The target is a bacterial DUF1257 domain-containing protein: MSHIVRARVAVAYTDLELLKQALSGLGNVYQNEKLYRIGFGLTSERYELVLIDARNTENRLGFNLENGVYNMFVEDYGSSGVWTRDVSGKIADRYLAHHYAKQLKAENYNVSIVSQGDGTLEVIAEEVVW

We start from this antibody Fv, numbered sequentially along each chain: VH: QVQLQESGPGLVKPSETLSLTCTVSGFSVTDYDLHWVRQAPGKGLEWLGVIESDGDTTYNTPFTSRLTISVDTSKNQFSLKLSSVTAADTAVYYCARADRRLIEHWGQGTLVTVSS VL: EIVLTQSPDFQSVTPKEKVTITCRASQSIGYNLHWYQQKPDQSPKLLIKHASELESGIPSRFSGSGSGTDFTLTINSLEAEDAATYYCQQDDTTPVTFGQGTKLEIK

Modelled complex:
Amino acid sequence: MSHIVRARVAVAYTDLELLKQALSGLGNVYQNEKLYRIGFGLTSERYELVLIDARNTENRLGFNLENGVYNMFVEDYGSSGVWTRDVSGKIADRYLAHHYAKQLKAENYNVSIVSQGDGTLEVIAEEVVW
Amino acid sequence: QVQLQESGPGLVKPSETLSLTCTVSGFSVTDYDLHWVRQAPGKGLEWLGVIESDGDTTYNTPFTSRLTISVDTSKNQFSLKLSSVTAADTAVYYCARADRRLIEHWGQGTLVTVSS
Amino acid sequence: EIVLTQSPDFQSVTPKEKVTITCRASQSIGYNLHWYQQKPDQSPKLLIKHASELESGIPSRFSGSGSGTDFTLTINSLEAEDAATYYCQQDDTTPVTFGQGTKLEIK
Repeated sequence: MSHIVRARVAVAYTDLELLKQALSGLGNVYQNEKLYRIGFGLTSERYELVLIDARNTENRLGFNLENGVYNMFVEDYGSSGVWTRDVSGKIADRYLAHHYAKQLKAENYNVSIVSQGDGTLEVIAEEVVW
Repeated sequence: QVQLQESGPGLVKPSETLSLTCTVSGFSVTDYDLHWVRQAPGKGLEWLGVIESDGDTTYNTPFTSRLTISVDTSKNQFSLKLSSVTAADTAVYYCARADRRLIEHWGQGTLVTVSS
Repeated sequence: EIVLTQSPDFQSVTPKEKVTITCRASQSIGYNLHWYQQKPDQSPKLLIKHASELESGIPSRFSGSGSGTDFTLTINSLEAEDAATYYCQQDDTTPVTFGQGTKLEIK
């Protein structure tokens, strides 16, 4: 019986750099790191990309690349579930914000991304004119 | 107060095993990730490897066949063994402690010279 | 393996001046970039963690910035005791790697 499960996610995470950007600011982000199983401790398995809650290192979620998509892996047991649900929604929104910002920069906009303090982002774009 | 101190022979003959011990105080070797880093004279820092609090080890690629990092919980020490040394292994060796992956406390370093 | 390239390798600086040292990573490491100071015959000392967080006990004249691949250590008003070699280091993934170092000397 494993407590680490593949999470259902609303966004297909296909771009590693955008995913890293989305995770930044939500905790500490590492490559090739372990998850944490409530009641058992650190996993023996390592995941390609891991977000660790800066306030509680037992709160972790991980990503592995399969068929061009980074699938999310989480502890689904106990109190970690609350943190996981909150953070998963923010990751999706932040990924889309960075994706949109990248697209606007390629279309010759001056783009800034503003953190709102709760983990959400606002994208501000101004068209570059000569 | 957190302290780490390297100890071991300062001179090792080529082809022999370099063996160092890090004695720590102010924390338990089972609670932190423990690193070895070296610095050849006049050169930069080179990471050798880590033993994690759960006993898992990771070694830098050039050293995977020669390096062993281990912990002695009864003495609150951890150690490095580097086999088949050459003159290229002459360096100051540092033990270090990491808190949540971040290396923040270093030993004073000990020079090991590999010479016939 | 992630290569960290520092610039410059060496700098001779007048006290009270601003010093800037850069570190470029061969691939994105997010904010997983740390700065160490090493004075002659001493072990490294942590200055800046996670690109911009000042370690406790480090003077406020030190600051760090950057993310992804480009990072900067700044000393706003250099003091004589800041003569040292400075290293950037990443722990985004193993192996842990260091920059080649930047030696600062006082004129």

Every structure and binding outcome here is a model's prediction, and none has been measured in an experiment.

## Variant 1: VH E52K/R101Y, VL Y31P

We combine VH E52K/R101Y with VL Y31P, and computed binding goes far down from the starting design, our template. There, VH E52 forms salt bridges with target K34 and R46, VH R101 lies against target Y30, and VL Y31 against target S24. The variant cannot be placed reliably, so its contacts are unknown. Lysine may repel the basic pair, and proline may distort its loop, but we cannot separate the changes.

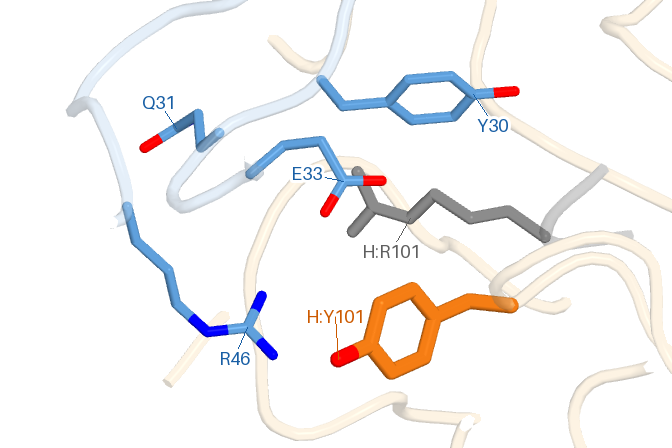
VH R101Y is overlaid on the template's pose, with the old side chain gray, the new one orange, and target Y30, Q31, E33 and R46 blue. Here and below, any dashes link polar atoms that lie close in one sampled model; the text follows the consensus of the predictions, so the two can differ.

## Variant 2: VH D54N/R100E/R101K

VH D54N/R100E/R101K ranks far lower. In the template, VH D54 pairs with target K34, VH R100 hydrogen-bonds to the backbone of target A54 and rests on T57, and VH R101 meets target Y30. Neutralizing one charge and reversing another could disrupt this arrangement, though we have no dependable complex to check.

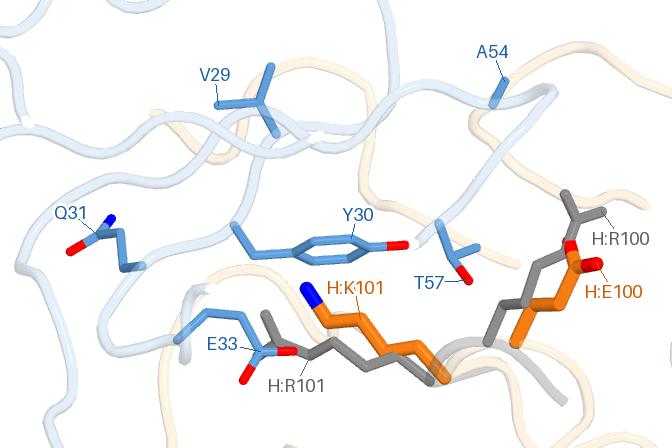
VH R100E/R101K is superimposed on the template's pose near target Y30, E33, A54 and T57.

## Variant 3: VH E52G

With VH E52G alone, the antibody is predicted to bind much more weakly, and its position becomes uncertain. Glycine has no side chain to reach target K34 and R46. So the glutamate seems valuable, even with the negative charge of target E33 close by.

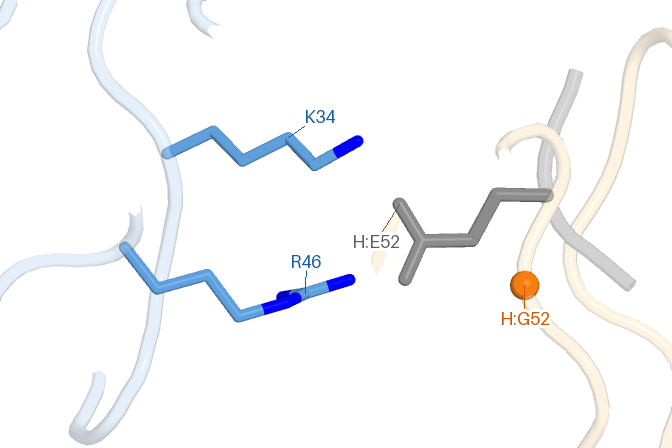
VH E52G appears beside target K34 and R46.

## Variant 4: VL T94S

Computed binding goes down with VL T94S. The threonine only grazes target N32, yet removing its methyl group leaves no clear binding mode. The contacts do not explain this one.

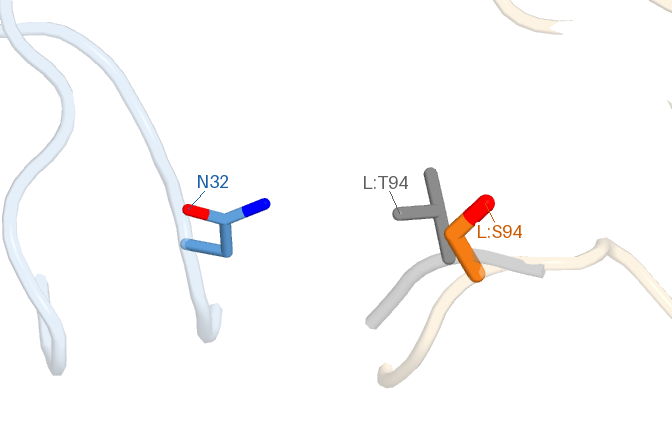
VL T94S is shown with target N32.

## Variant 5: VL T93G

Next door, VL T93G decreases predicted affinity sharply. Threonine sits against target Q31, whereas the glycine variant finds no convincing placement. Lost packing, a looser CDR-L3, or both could be responsible.

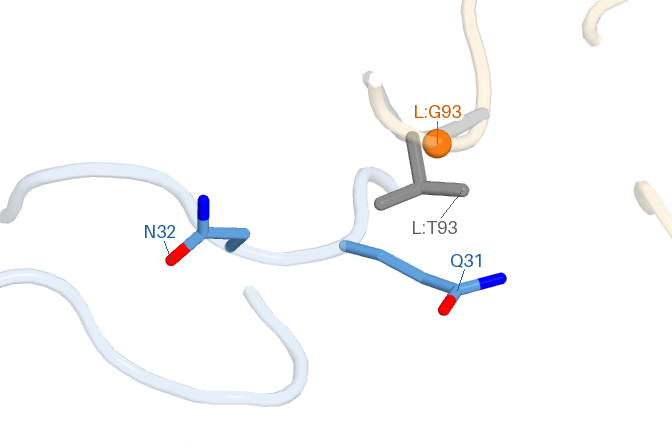
VL T93G is drawn next to target Q31 and N32.

## Variant 6: VL D92Y

Now take VL D92Y, which increases predicted affinity sharply. The aspartate engages only target Q31. Tyrosine gives up a side-chain hydrogen bond but keeps the one between the backbones, and spreads across target K20, V29, Y30, Q31 and L49. Its ring probably helps by covering the nonpolar parts of this patch.

Elsewhere, VL T93 gains a hydrogen bond to target Q31. There are apparent costs too: VH R100 loses its bond to target A54 and approaches the like-charged target R60, VH R101 leaves target Y30, and VL S28 loses its bond to target E17. This variant becomes the template.

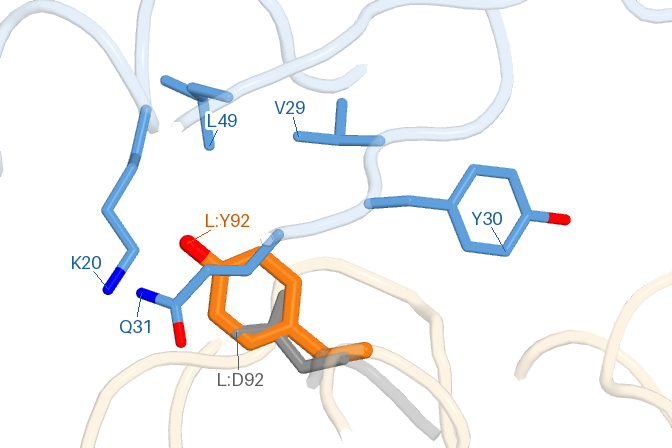
VL D92Y is shown among target K20, V29, Y30, Q31 and L49.

## Variant 7: VH D54L, VL Y31V/N32D

VH D54L with VL Y31V/N32D ranks far below the new template. Leucine cannot replace the salt bridge to target K34, and valine has less reach than tyrosine toward target S24. VL N32 hydrogen-bonds to the backbone of target V29, plausibly as a donor, a role aspartate cannot fill. Without a trustworthy pose, all three remain suspects.

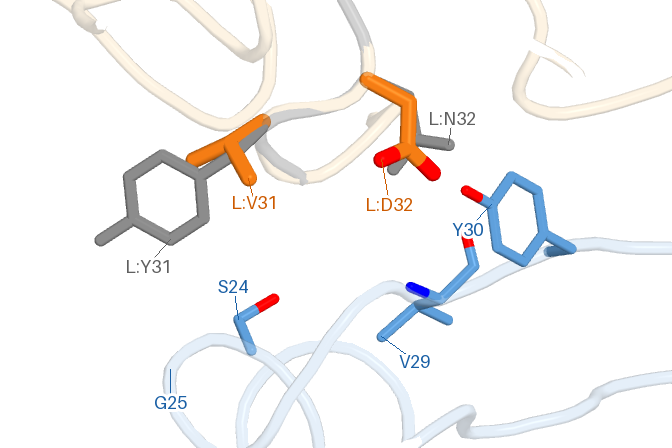
VL Y31V/N32D is laid over the template's pose beside target S24, G25, V29 and Y30.

## Variant 8: VL G30V

The VL G30V variant is predicted to bind more tightly. Glycine hardly reaches target S24, while valine nestles against target K20, S24 and V29. A compact hydrophobic group appears to fill spare room beside the patch that VL Y92 covers. We carry the valine forward in the template.

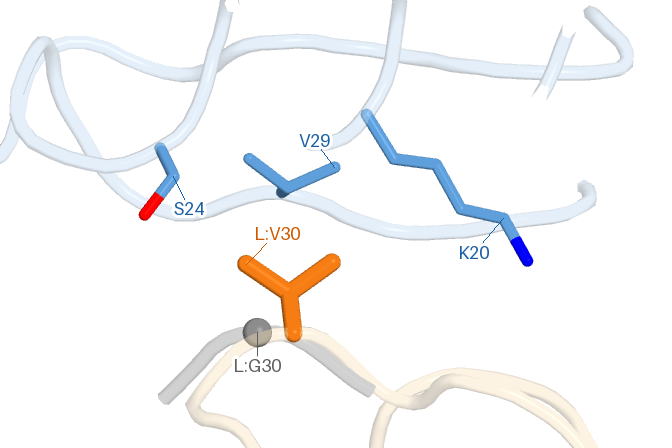
VL G30V appears with target K20, S24 and V29.

## Variant 9: VH D56T, VL V30Y/N32D

Combine VH D56T with VL V30Y/N32D, and computed binding goes down steeply. Threonine removes the charge that pairs with target K34 and R46. Tyrosine may crowd the space valine fills, and VL N32D again threatens the bond to the target V29 backbone. The modelled complex is too uncertain to say which matters most.

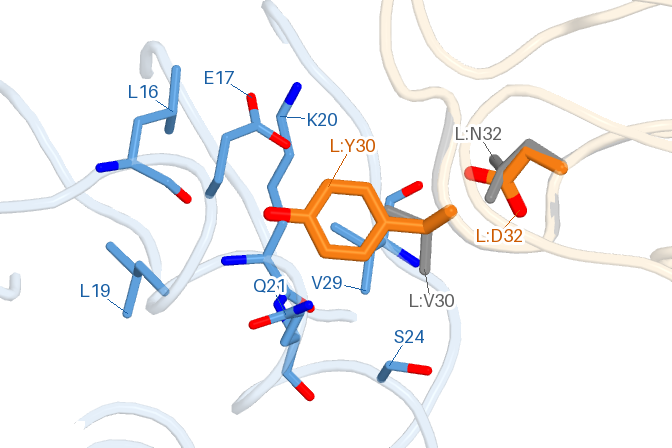
VL V30Y/N32D is overlaid on the template's pose near target E17, K20, S24 and V29.

## Variant 10: VH E52Y/T58K, VL N32L

VH E52Y/T58K plus VL N32L is predicted to bind far more weakly. Tyrosine cannot keep the salt bridges of VH E52, and lysine brings positive charge to where VH T58 skims target R46. Leucine's side chain cannot hydrogen-bond to target V29. Any of these may contribute, and no reliable arrangement emerges.

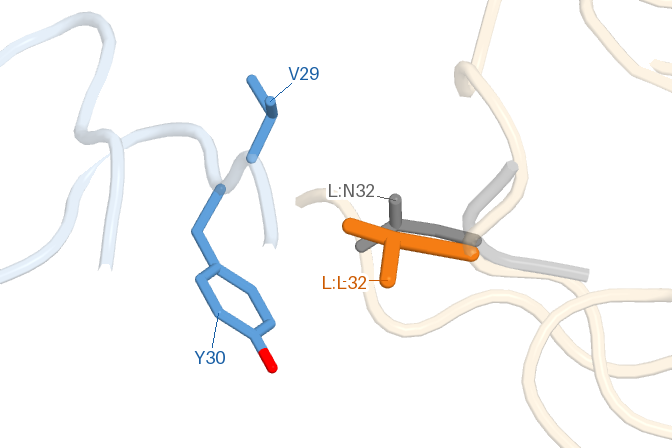
VL N32L is drawn beside target V29 and Y30.

## Variant 11: VL Y92D

VL Y92D restores the starting aspartate, and the design ranks far lower. Aspartate keeps the backbone bond to target Q31 and even forms a salt bridge with target K20, while VL Q27 replaces VL T93 in hydrogen-bonding to target Q31. But its packing no longer extends to target K20, V29, Y30 and L49. Broad aromatic contact seems worth more here than a charge pair.

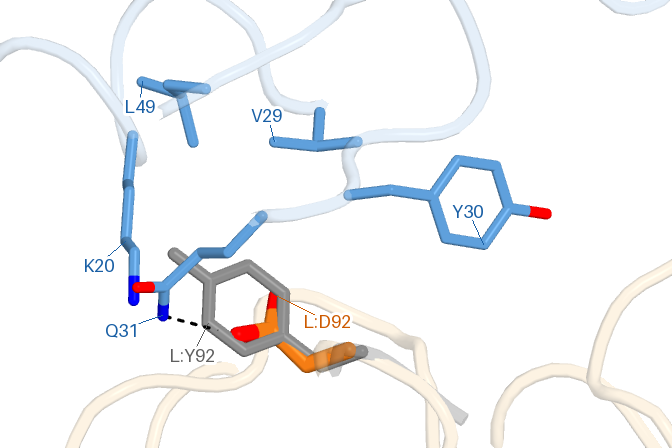
VL Y92D is shown against target K20, V29, Y30, Q31 and L49.

## Variant 12: VH V29E/R100Y, VL Y92D

When VH V29E/R100Y accompanies VL Y92D, predicted affinity decreases relative to the template. VL D92 contacts only target Q31. VH R100, which in this template hydrogen-bonds to target Y30, becomes a tyrosine that lies against target Y30, E33, I52 and R60, with hydrogen bonds to E33 and R60. That may be why the drop is milder than with VL Y92D alone. We cannot exclude VH V29E, although that position makes no lasting contact before or after.

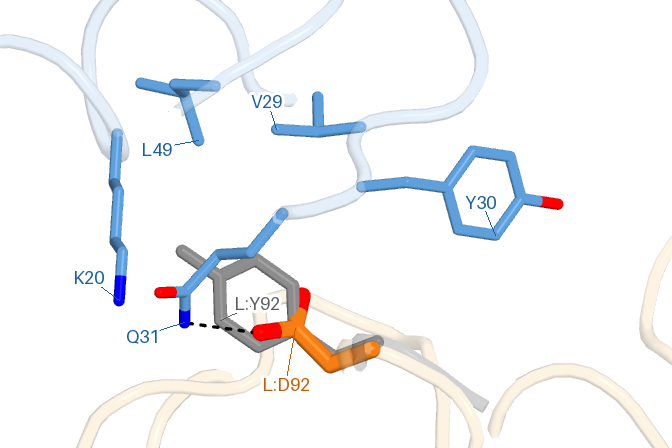
VL Y92D appears in this variant with target K20, V29, Y30, Q31 and L49.

## Variant 13: VH R100G, VL Y31G/Y92F

With VH R100G and VL Y31G/Y92F, computed binding goes up. Phenylalanine keeps all the contacts of VL Y92, suggesting that the hydroxyl is dispensable. The glycines give up the VH R100 bond to target Y30 and the VL Y31 contact with target S24. Meanwhile, VH R101 settles against target E33, and VL N32 against target Y30. Perhaps trimming side chains lets their neighbors fit more closely, but no single change can take the credit. All three enter the template.

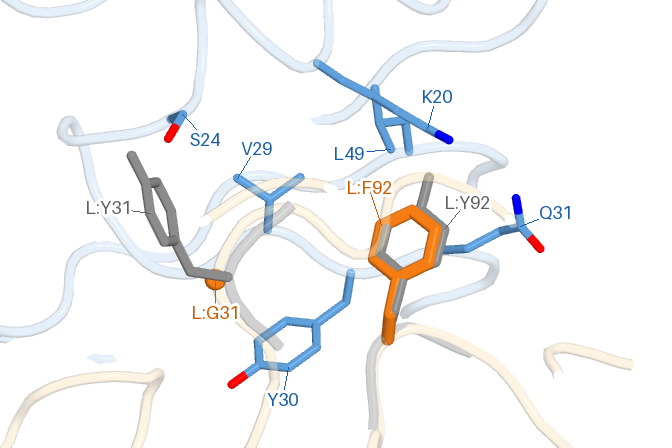
VL Y31G/Y92F is shown near target K20, S24, V29, Y30, Q31 and L49.

## Variant 14: VL V30Y/D91N/F92Y

Predicted affinity decreases greatly with VL V30Y/D91N/F92Y. VL position 30 loses contact with target S24, VL position 92 loses target K20, and VL position 91 still only brushes target Y30. Hydrogen bonds from VL S28 to target K20 and from VH R101 to target N32 also disappear. Since earlier templates accommodate VL Y92, crowding at VL position 30 is a plausible cause, though the lost charge at 91 could matter too.

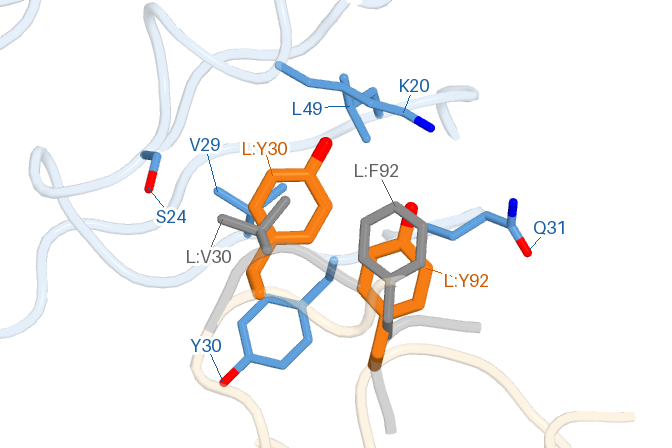
VL V30Y/F92Y is drawn with target K20, S24, V29, Y30, Q31 and L49.

## Variant 15: VH D54Y/R101Y, VL T93D

VH D54Y/R101Y with VL T93D ranks far lower. In the template, VH R101 lies against target Y30 and E33, forms a salt bridge with E33, and hydrogen-bonds to the target backbone at Q31 and N32. Tyrosine there merely grazes target R46. VH D54Y trades a salt bridge with target K34 for contact with target L42. VL D93 retains its contacts with target Q31 and adds a hydrogen bond to target N32, so the VH changes look the likelier cause.

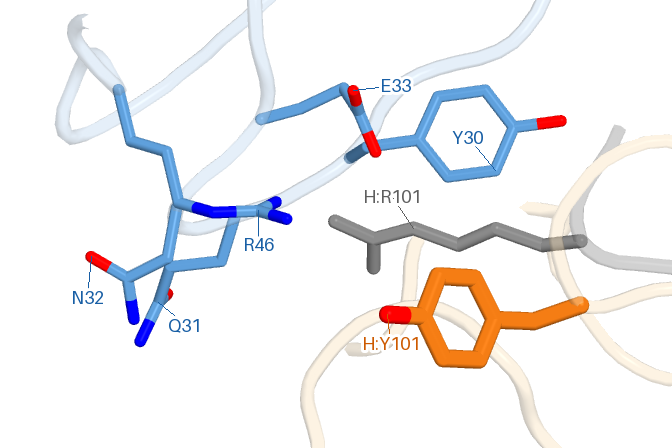
VH R101Y appears beside target Y30, Q31, N32, E33 and R46.

## What the predictions favor

The best design is variant 13, which carries VH R100G and VL G30V/Y31G/D92F and is predicted to bind far more tightly than the start: VH: QVQLQESGPGLVKPSETLSLTCTVSGFSVTDYDLHWVRQAPGKGLEWLGVIESDGDTTYNTPFTSRLTISVDTSKNQFSLKLSSVTAADTAVYYCARADGRLIEHWGQGTLVTVSS VL: EIVLTQSPDFQSVTPKEKVTITCRASQSIVGNLHWYQQKPDQSPKLLIKHASELESGIPSRFSGSGSGTDFTLTINSLEAEDAATYYCQQDFTTPVTFGQGTKLEIK

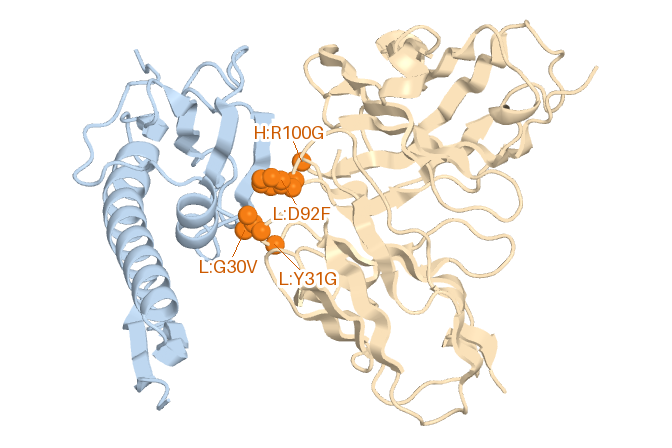
The whole final complex shows the target in pale blue and the binder in pale orange, with side chains that differ from the start as orange spheres.

So what does this target want? Most clearly, the predictions favor an aromatic ring at VL position 92, covering target K20, V29, Y30, Q31 and L49, with a compact hydrophobic residue such as valine at VL position 30. They favor keeping VH E52 opposite target K34 and R46, and threonine at VL positions 93 and 94.

Combined changes give more tentative support to the acids VH D54 and D56 at that basic patch, VH R101 against target Y30 and E33, and the VL N32 amide at the target V29 backbone. VH position 100 and VL position 31 can be glycine in this setting.

The predictions argue against removing or reversing the CDR-H2 negative charges, against aspartate at VL position 92, and probably against a bulky ring at VL position 30.